Designing a 72-residue minibinder against a PLAT/LH2 domain-containing protein

Target, the PLAT/LH2 domain-containing protein: MKNISKLLSLALVLSLLFSCKKDSETTPSKSGKTAKFTITANGVNSTDDYVSFVIVGGDTKGTKTIWKVNGVTRNNEAAISLGKDDFTGSTKTYVIETVLPVDVISASAQCINFNASYQISYKAEIDGKVVTNDDGVTVDVNKDYTHQFDY
Starting binder: MSLKELVKEIFEEIFKEGKEALKKGEPGKKIFFFYEDGKAYAIIVEFNPDKGITFEIIEVDDDNFEEILERL

Predicted structure:
Amino acid sequence: MKNISKLLSLALVLSLLFSCKKDSETTPSKSGKTAKFTITANGVNSTDDYVSFVIVGGDTKGTKTIWKVNGVTRNNEAAISLGKDDFTGSTKTYVIETVLPVDVISASAQCINFNASYQISYKAEIDGKVVTNDDGVTVDVNKDYTHQFDY
Amino acid sequence: MSLKELVKEIFEEIFKEGKEALKKGEPGKKIFFFYEDGKAYAIIVEFNPDKGITFEIIEVDDDNFEEILERL
């Protein structure tokens, strides 16, 4: 319902006045985490395939350059978003790695099929250890791949 | 609220509305604001059939605040 979207926008403006304020502490907890995500999607082709992976990283210092994707640093992109267009060309696998230790490592996957099926794989390594490894998941009209990951 | 907590709440919200919006053919956009280390930020979330859910974090200042709201 369109009125819900406007209500959420109003709440977001008000939350600017009450947003999270920081880390006033000076404790040097530089024991942040590193991450490596390997995301593959095959068979993504048409108007009815919906693919979404979002990878968000952050430290306590406002660093905005967090990730490299397939070996290339993404400047000023603390969030990496992958969608259908990222998997319909020749590249089917994205390796997304931290370029520095971070405190926030979060991911969302929302993969839906309204017609023809496709397959995805999602692997997360935190500090060199595999913590999620969903390999060869078929997404079809009766089976979404929908997950919120917090590392 | 910390960035981690805000991102978690945003993901919960977009899972509910994004899937339903896509089933209805209604792409949408949301903007979230937060402060961290004395700076204001906006998170712009868009539901796009070709790009998926896009998530953009922008530093907000007096020069760009109205521009950011107009993207809604």
């Amino acid at each position: 319902m369109k009125n819900i979207s406007k209500l959420l926008s109003l709440a977001l403006v008000l939350s600017l006045l009450f947003s999270c304020k920081k880390d006033s502490e000076t404790t040097p907890s530089k024991s942040g985490k590193t991450a490596k995500f390997t995301i593959t999607a095959n068979g993504v082709n048409s108007t009815d395939d919906y693919v979404s992976f979002v990878i968000v990283g952050g430290d306590t210092k406002g660093t905005k350059t967090i990730w490299k994707v397939n070996g290339v640093t993404r400047n000023n992109e603390a969030a990496i978003s992958l969608g259908k267009d990222d998997f319909t060309g020749s590249t089917k696998t994205y390796v997304i790695e931290t370029v520095l230790p971070v405190d926030v490592i979060s991911a969302s996957a929302q993969c839906i099929n309204f017609n023809a099926s496709y397959q995805i794989s999602y692997k997360a390594e935190i500090d060199g250890k595999v913590v999620t490894n969903d390999d060869g998941v078929t997404v079809d009209v009766n089976k979404d791949y929908t997950h919120q990951f917090d590392y | 609220m910390s960035l981690k907590e805000l991102v978690k709440e945003i993901f919960e919200e977009i899972f509910k509305e994004g899937k339903e919006a896509l089933k209805k053919g209604e792409p949408g956009k949301k903007i979230f604001f937060f402060y961290e280390d004395g700076k204001a930020y906006a998170i712009i979330v868009e539901f796009n059939p070709d790009k998926g859910i896009t998530f953009e974090i922008i530093e907000v200042d007096d020069d760009n605040f109205e521009e950011i709201l107009e993207r809604l």

Every structure and every binding result discussed here comes out of a computer model; none has been measured in the laboratory.

The binder presents its first helix and a strand-rich face to the target. In the starting model, binder residues Leu3, Val7, Phe11 and Phe15 run along the helix over the target's Val56, Val104, Ser108 and Gln148. Binder Lys19 forms a salt bridge with target Asp144. On the other side, binder Ile53, Thr54 and Phe55 meet target residues Tyr50 to Val56, Ala79 and Ser81. Each variant below is compared with the running best.

1. The first substitution is proline in place of Asp50, in a binder loop. Asp50 forms a salt bridge with target Lys84, and its backbone hydrogen-bonds to the backbones of target Lys84 and Asp85. The variant is predicted to be deleterious, and the running best stays as it is. The model no longer places Pro50 reliably. Proline has neither the negative charge nor a backbone N–H, which probably costs the loop its hold on Lys84.

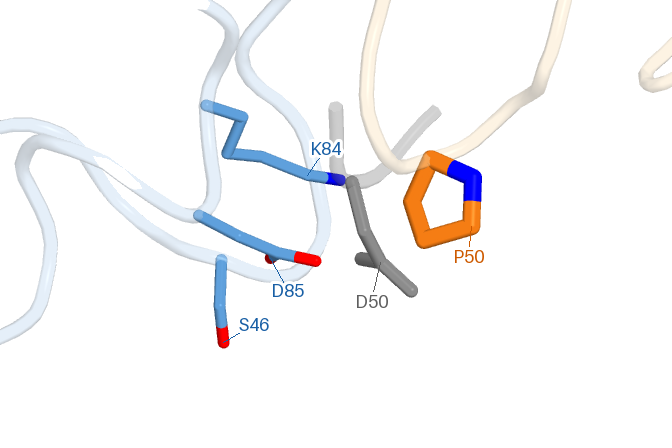
Proline in place of binder Asp50, with target Ser46, Lys84 and Asp85. The close-ups each come from a single predicted structure, whose polar contacts are dashed; the text goes by what most predictions agree on, which may be fewer bonds.

2. Two substitutions come together: glutamate in place of Gly18 on the helix, and threonine in place of Ile53 on a strand. Gly18 just reaches target Gln110; Ile53 lies against target Ser52 and Val54, and its backbone hydrogen-bonds to Tyr50 and Ser52. The pair is predicted to be beneficial and becomes the running best. Glu18 now hydrogen-bonds to target Tyr50 and Gln110, while Thr53 keeps the backbone bonds and adds a side-chain one to Tyr50. Polar side chains probably suit these polar partners, though the two effects are not separated.

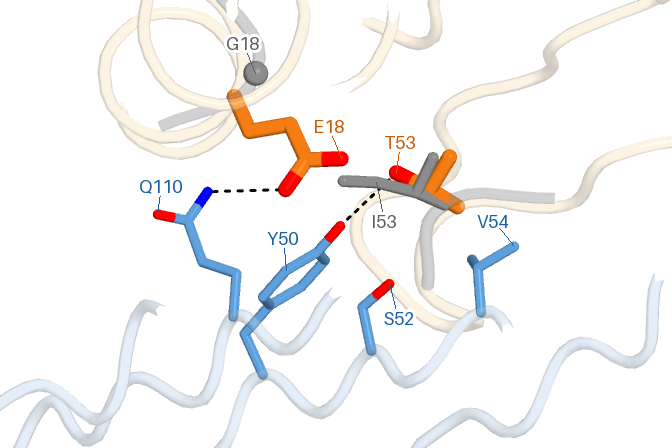
Glutamate in place of binder Gly18 and threonine in place of Ile53, with target Tyr50, Ser52, Val54 and Gln110.

3. Valine in place of Glu36 changes a strand residue that rests on target Thr60. This variant outperforms the running best in silico and replaces it. Val36 still rests on Thr60, and the side chain of binder Tyr41 gains a hydrogen bond to the backbone of target Gly62. An uncharged side chain may simply suit this contact better than a charged one.

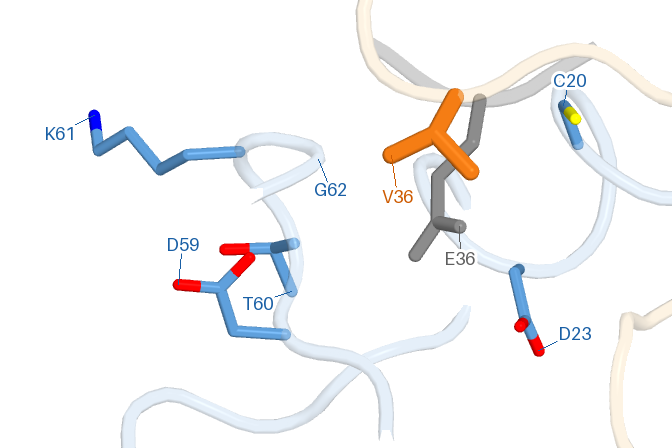
Valine in place of binder Glu36, with target Cys20, Asp23, Asp59, Thr60, Lys61 and Gly62.

4. Histidine in place of Lys4 falls near the start of the helix, where the lysine lies against target Asp150 but also close to the like-charged target Lys33. Predicted binding is far weaker, so Lys4 stays. The model gives no dependable position for His4. Histidine is mostly uncharged at neutral pH, so a favorable charge near Asp150 may be lost.

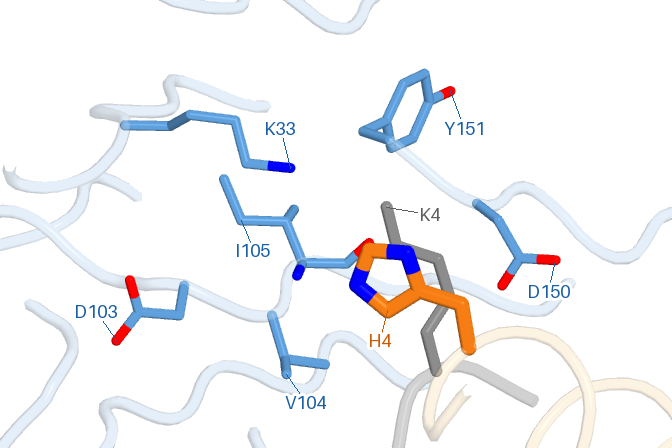
Histidine in place of binder Lys4, with target Lys33, Asp103, Val104, Ile105, Asp150 and Tyr151.

5. Here tyrosine takes the place of Glu26 and histidine that of Asp37, both in loops. Glu26 makes only marginal contact with target Lys2, whereas Asp37 sits against target Lys61. The pair is predicted to be strongly deleterious, and neither substitution is kept. The new contacts cannot be read with confidence. Both changes remove an acid near a target lysine, a plausible cause, but the blame cannot be divided.

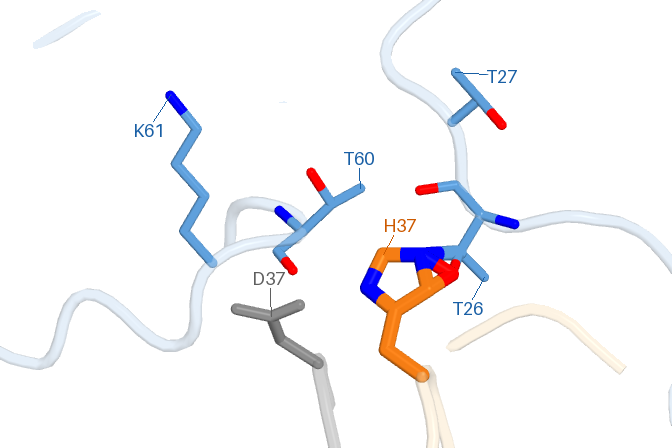
Histidine in place of binder Asp37, with target Thr26, Thr27, Thr60 and Lys61.

6. Three helix substitutions arrive at once: aspartate in place of Leu3, histidine in place of Lys8, and tyrosine in place of Phe11. Leu3 covers target Val104, Lys8 grazes Gln148 and Asp150, and Phe11 lies on Ser108 and Gln148. The variant is predicted to bind far worse and is set aside. Its interface is not modelled reliably. A charged aspartate facing hydrophobic Val104 is one likely problem, but nothing here isolates it.

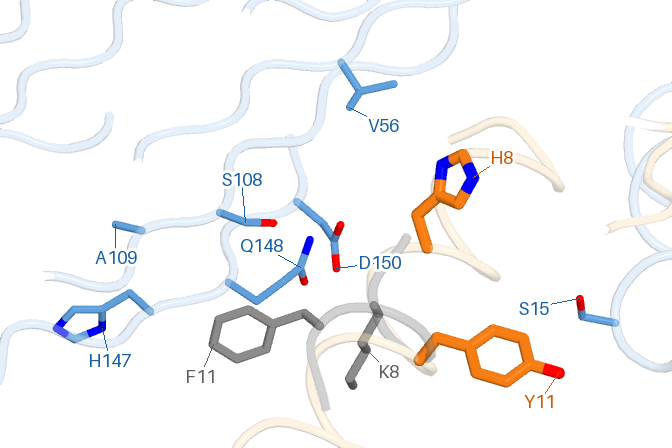
Histidine in place of binder Lys8 and tyrosine in place of Phe11, laid onto the earlier design's pose, with target Ser15, Val56, Ser108, Ala109, His147, Gln148 and Asp150.

7. Phenylalanine in place of Val7 enlarges a helix residue that rests on target Val56. The variant underperforms the running best in silico, and Val7 is retained. Phe7 reaches both Val56 and Val104, yet the whole pose shifts: binder Val36 leaves target Thr60 and binder Asp37 leaves Lys61. The added bulk probably pushes the helix out of its better seat.

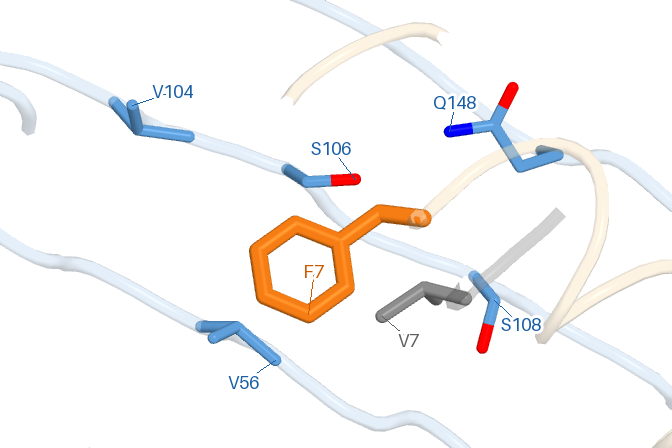
Phenylalanine in place of binder Val7, with target Val56, Val104, Ser106, Ser108 and Gln148.

8. Asparagine in place of Ala21 alters a helix position with no lasting target contact. Even so, the variant is predicted to be strongly deleterious, and Ala21 remains. No trustworthy placement emerges, and the contacts do not explain the drop. Asparagine favors helices less than alanine does, so the cause may lie within the binder.

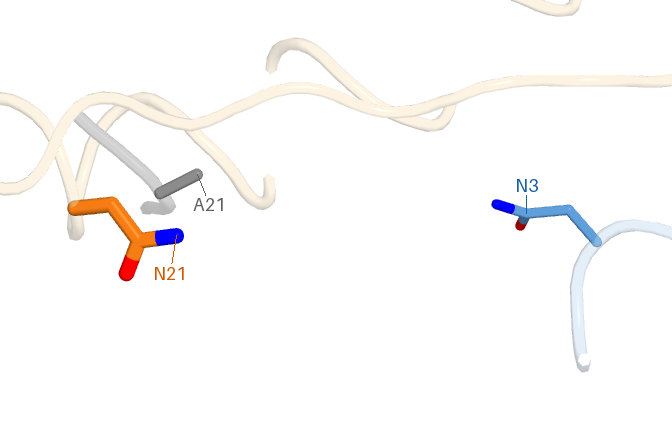
Asparagine in place of binder Ala21, with target Asn3.

9. Histidine in place of Phe11, serine in place of Ala21 and asparagine in place of Asp37 are tried together. Phe11 lies on target Ser108 and Gln148, Ala21 has no steady partner, and Asp37 sits against target Lys61. Predicted binding is much weaker, and all three are dropped. The pose is too uncertain to interpret. Losing a large hydrophobic ring and a negative charge could both contribute.

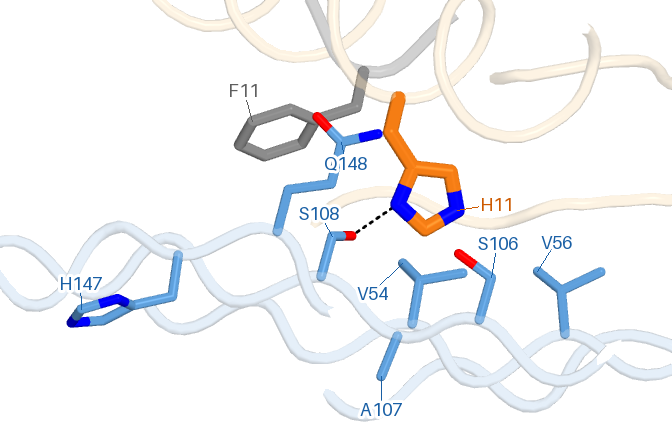
Histidine in place of binder Phe11, with target Val54, Val56, Ser106, Ala107, Ser108, His147 and Gln148.

10. Methionine in place of Val7 returns to the helix residue resting on target Val56. The running best wins by a wide margin in the predictions, so valine stays. Met7 has no dependable modelled contacts. Like phenylalanine, methionine is larger than valine, and the space here is probably tight.

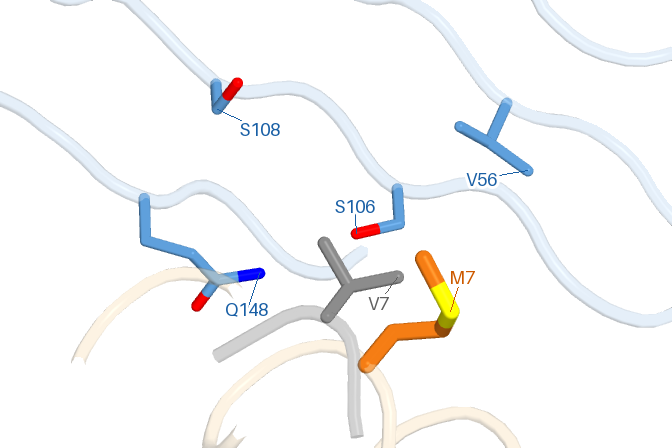
Methionine in place of binder Val7, with target Val56, Ser106, Ser108 and Gln148.

11. Three substitutions are combined: leucine in place of Phe15, glutamate in place of Tyr41 and valine in place of Ile57. Phe15 touches target Ser108 and Gln110, Tyr41 hydrogen-bonds to the backbone of Gly62, and Ile57 covers Ala78 and Ala79. The trio is predicted to be beneficial and is carried forward. Leu15 meets Gln110, Thr146 and Gln148; Val57 keeps Ala78; and Glu41 forms a salt bridge with target Lys64. That charge pairing is the clearest likely gain, though the credit is shared.

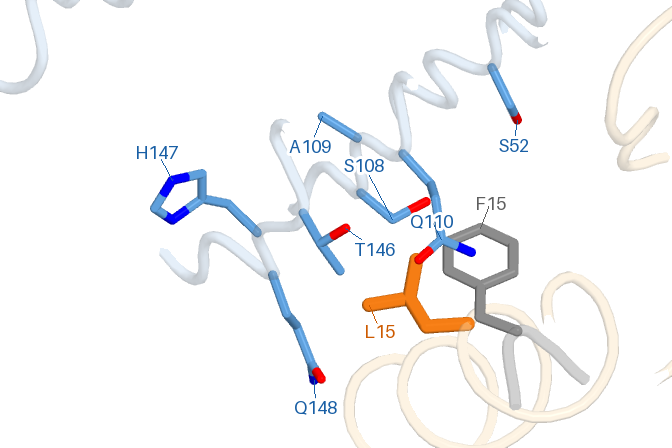
Leucine in place of binder Phe15, with target Ser52, Ser108, Ala109, Gln110, Thr146, His147 and Gln148.

12. Lysine in place of Glu41 is joined by tyrosine in place of Pro49 and arginine in place of Phe65. Glu41 holds target Lys64, Pro49 scarcely meets Tyr50, and Phe65 has no steady target contact. The variant is predicted to be strongly deleterious and goes no further. Lys41 has no lasting partner, and binder Val36 and Asp37 lose their contacts with target Thr60, Gly62 and Lys61. Putting a positive charge near Lys64 is a likely fault, but three changes are entangled.

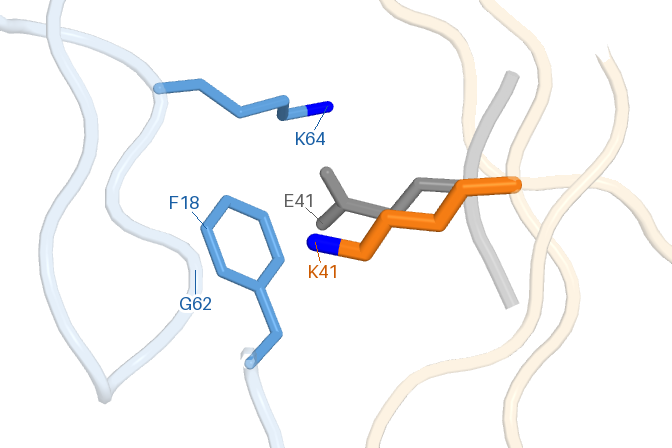
Lysine in place of binder Glu41, with target Phe18, Gly62 and Lys64.

13. Glutamate in place of Val36 restores the starting residue at a position now touching target Thr60 and Gly62. Predicted binding is far weaker, and valine is kept. The new contacts are unresolved. As in variant 3, the comparison favors an uncharged side chain here.

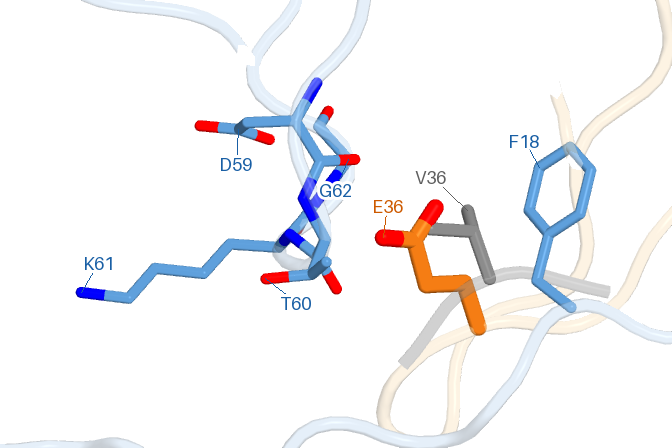
Glutamate in place of binder Val36, laid onto the earlier design's pose, with target Phe18, Asp59, Thr60, Lys61 and Gly62.

14. Tyrosine in place of Leu6 is paired with histidine in place of Glu18. Leu6 has no steady target contact; Glu18 hydrogen-bonds to target Tyr50 and Gln110. The pair is predicted to bind far worse, leaving the running best unchanged. The model does not settle on an interface. Histidine may not replace glutamate's hydrogen bonds, but the larger residue at 6 could matter equally.

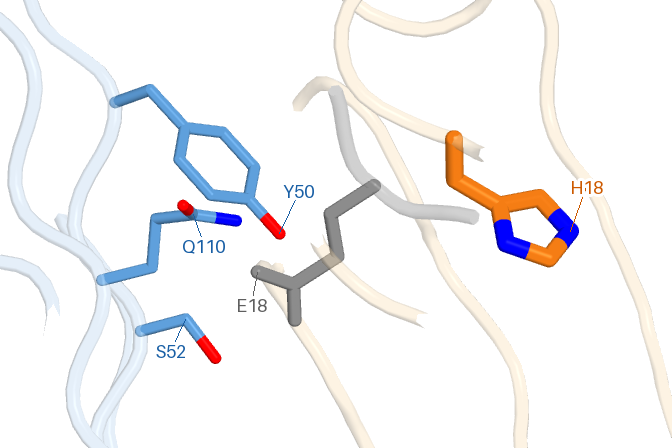
Histidine in place of binder Glu18, laid onto the earlier design's pose, with target Tyr50, Ser52 and Gln110.

15. Tryptophan in place of Leu22 enlarges a helix residue lying against target Tyr50. The substitution is predicted to be strongly deleterious and is rejected. Trp22 adds contact with target Ile112, but the pose shifts: binder Val7 leaves Val56, Val36 leaves Thr60, and Glu18 loses its hydrogen bond to Gln110. The large ring probably gains locally at the expense of the rest.

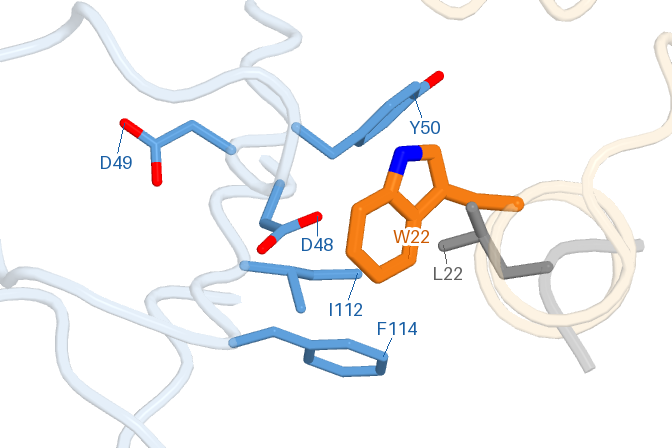
Tryptophan in place of binder Leu22, with target Asp48, Asp49, Tyr50, Ile112 and Phe114.

16. Lysine in place of Leu3 tests the helix residue covering target Val104. It falls far below the running best in predicted binding, and leucine stays. Lys3 still touches Val104, but binder Val36 loses Thr60 and Gly62, and the backbone of binder Lys8 loses its bond to Gln148. A charged side chain is probably a poor match for hydrophobic Val104.

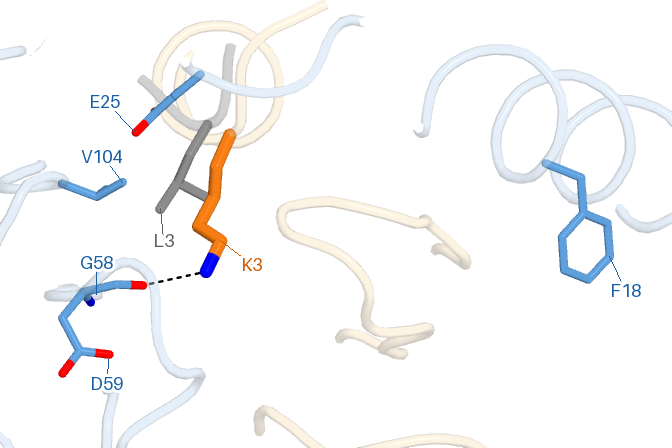
Lysine in place of binder Leu3, with target Phe18, Glu25, Gly58, Asp59 and Val104.

17. Alanine in place of Phe55 trims a strand residue that covers target Val54, Val56 and Ala79, and whose backbone hydrogen-bonds to Ser81. The variant outperforms the running best in silico and is adopted. Ala55 keeps only the backbone bond. The pose shifts, binder Val7 moves from Val56 to Val104, and binder Lys4 gains a hydrogen bond to the backbone of Tyr151. The smaller side chain may let the helix settle differently, though the lost contacts make this gain hard to explain fully.

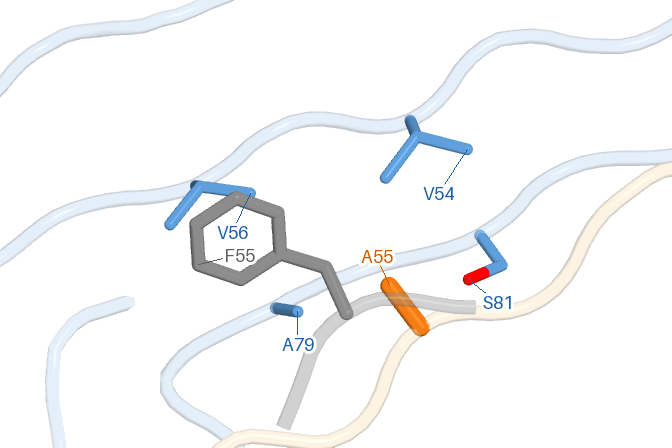
Alanine in place of binder Phe55, with target Val54, Val56, Ala79 and Ser81.

18. Isoleucine in place of Leu6 and tyrosine in place of Phe34 change two residues without steady target contacts. Together they are predicted to be beneficial, and both are kept. Neither gains a direct contact, but the pose shifts: binder Lys4 moves from Tyr151 to Val104, Val7 to Ser106, and Phe11 gains Gln148. These contacts do not show why the pair helps.

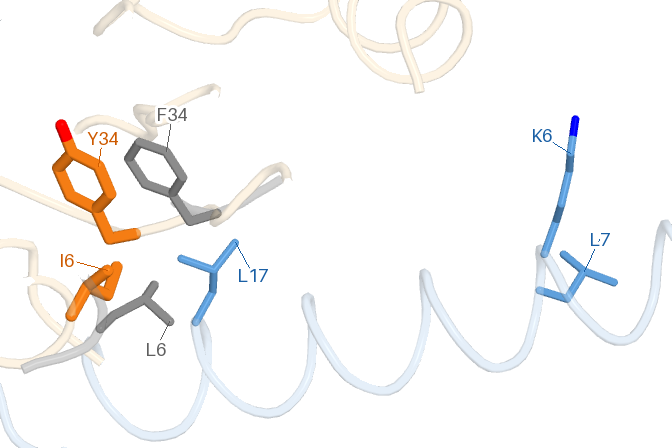
Isoleucine in place of binder Leu6 and tyrosine in place of Phe34, with target Lys6, Leu7 and Leu17.

The last variant is the overall best, and its predicted binding is far stronger than the starting design's.

Final binder: MSLKEIVKEIFEEILKEEKEALKKGEPGKKIFFYYVDGKAEAIIVEFNPDKGTTAEVIEVDDDNFEEILERL

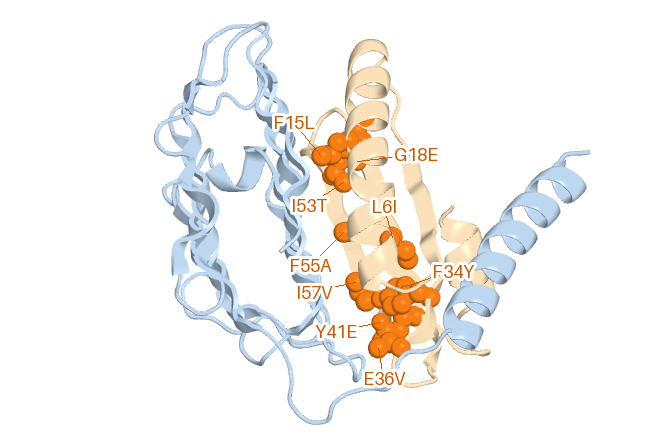
The whole final complex, target pale blue and binder pale orange, with side chains that differ from the start as orange spheres.

What this target wants from a binder, as far as the predictions go, is a helix of well-fitted side chains beside a strand face with matched polarity and charge. On the helix, they favor leucine at 3, valine at 7 and leucine at 22. Lysine at 3 and larger residues at 7 and 22 all score worse alone. Position 4 favors lysine over histidine. Phenylalanine at 11 looks worth keeping, although its replacements were tested only in combinations. Leucine at 15 and glutamate at 18 arrived in successful groups, so their individual value is less certain. Lys19, paired with target Asp144, was never varied.

On the other face, position 36 wants valine rather than glutamate, a preference seen in both directions. Acids suit the target's lysines: Asp50 near Lys84, and, with less certainty, Asp37 near Lys61 and Glu41 near Lys64. Threonine at 53 offers hydrogen bonds to Tyr50, and alanine at 55 is favored over phenylalanine despite touching less.

The predictions advise against charge facing Val104, extra bulk on the helix, and proline at 50. They also warn that positions without target contacts matter: asparagine at 21 is costly, while the paired changes at 6 and 34 help. A new contact is worth having only if the rest of the interface stays in place.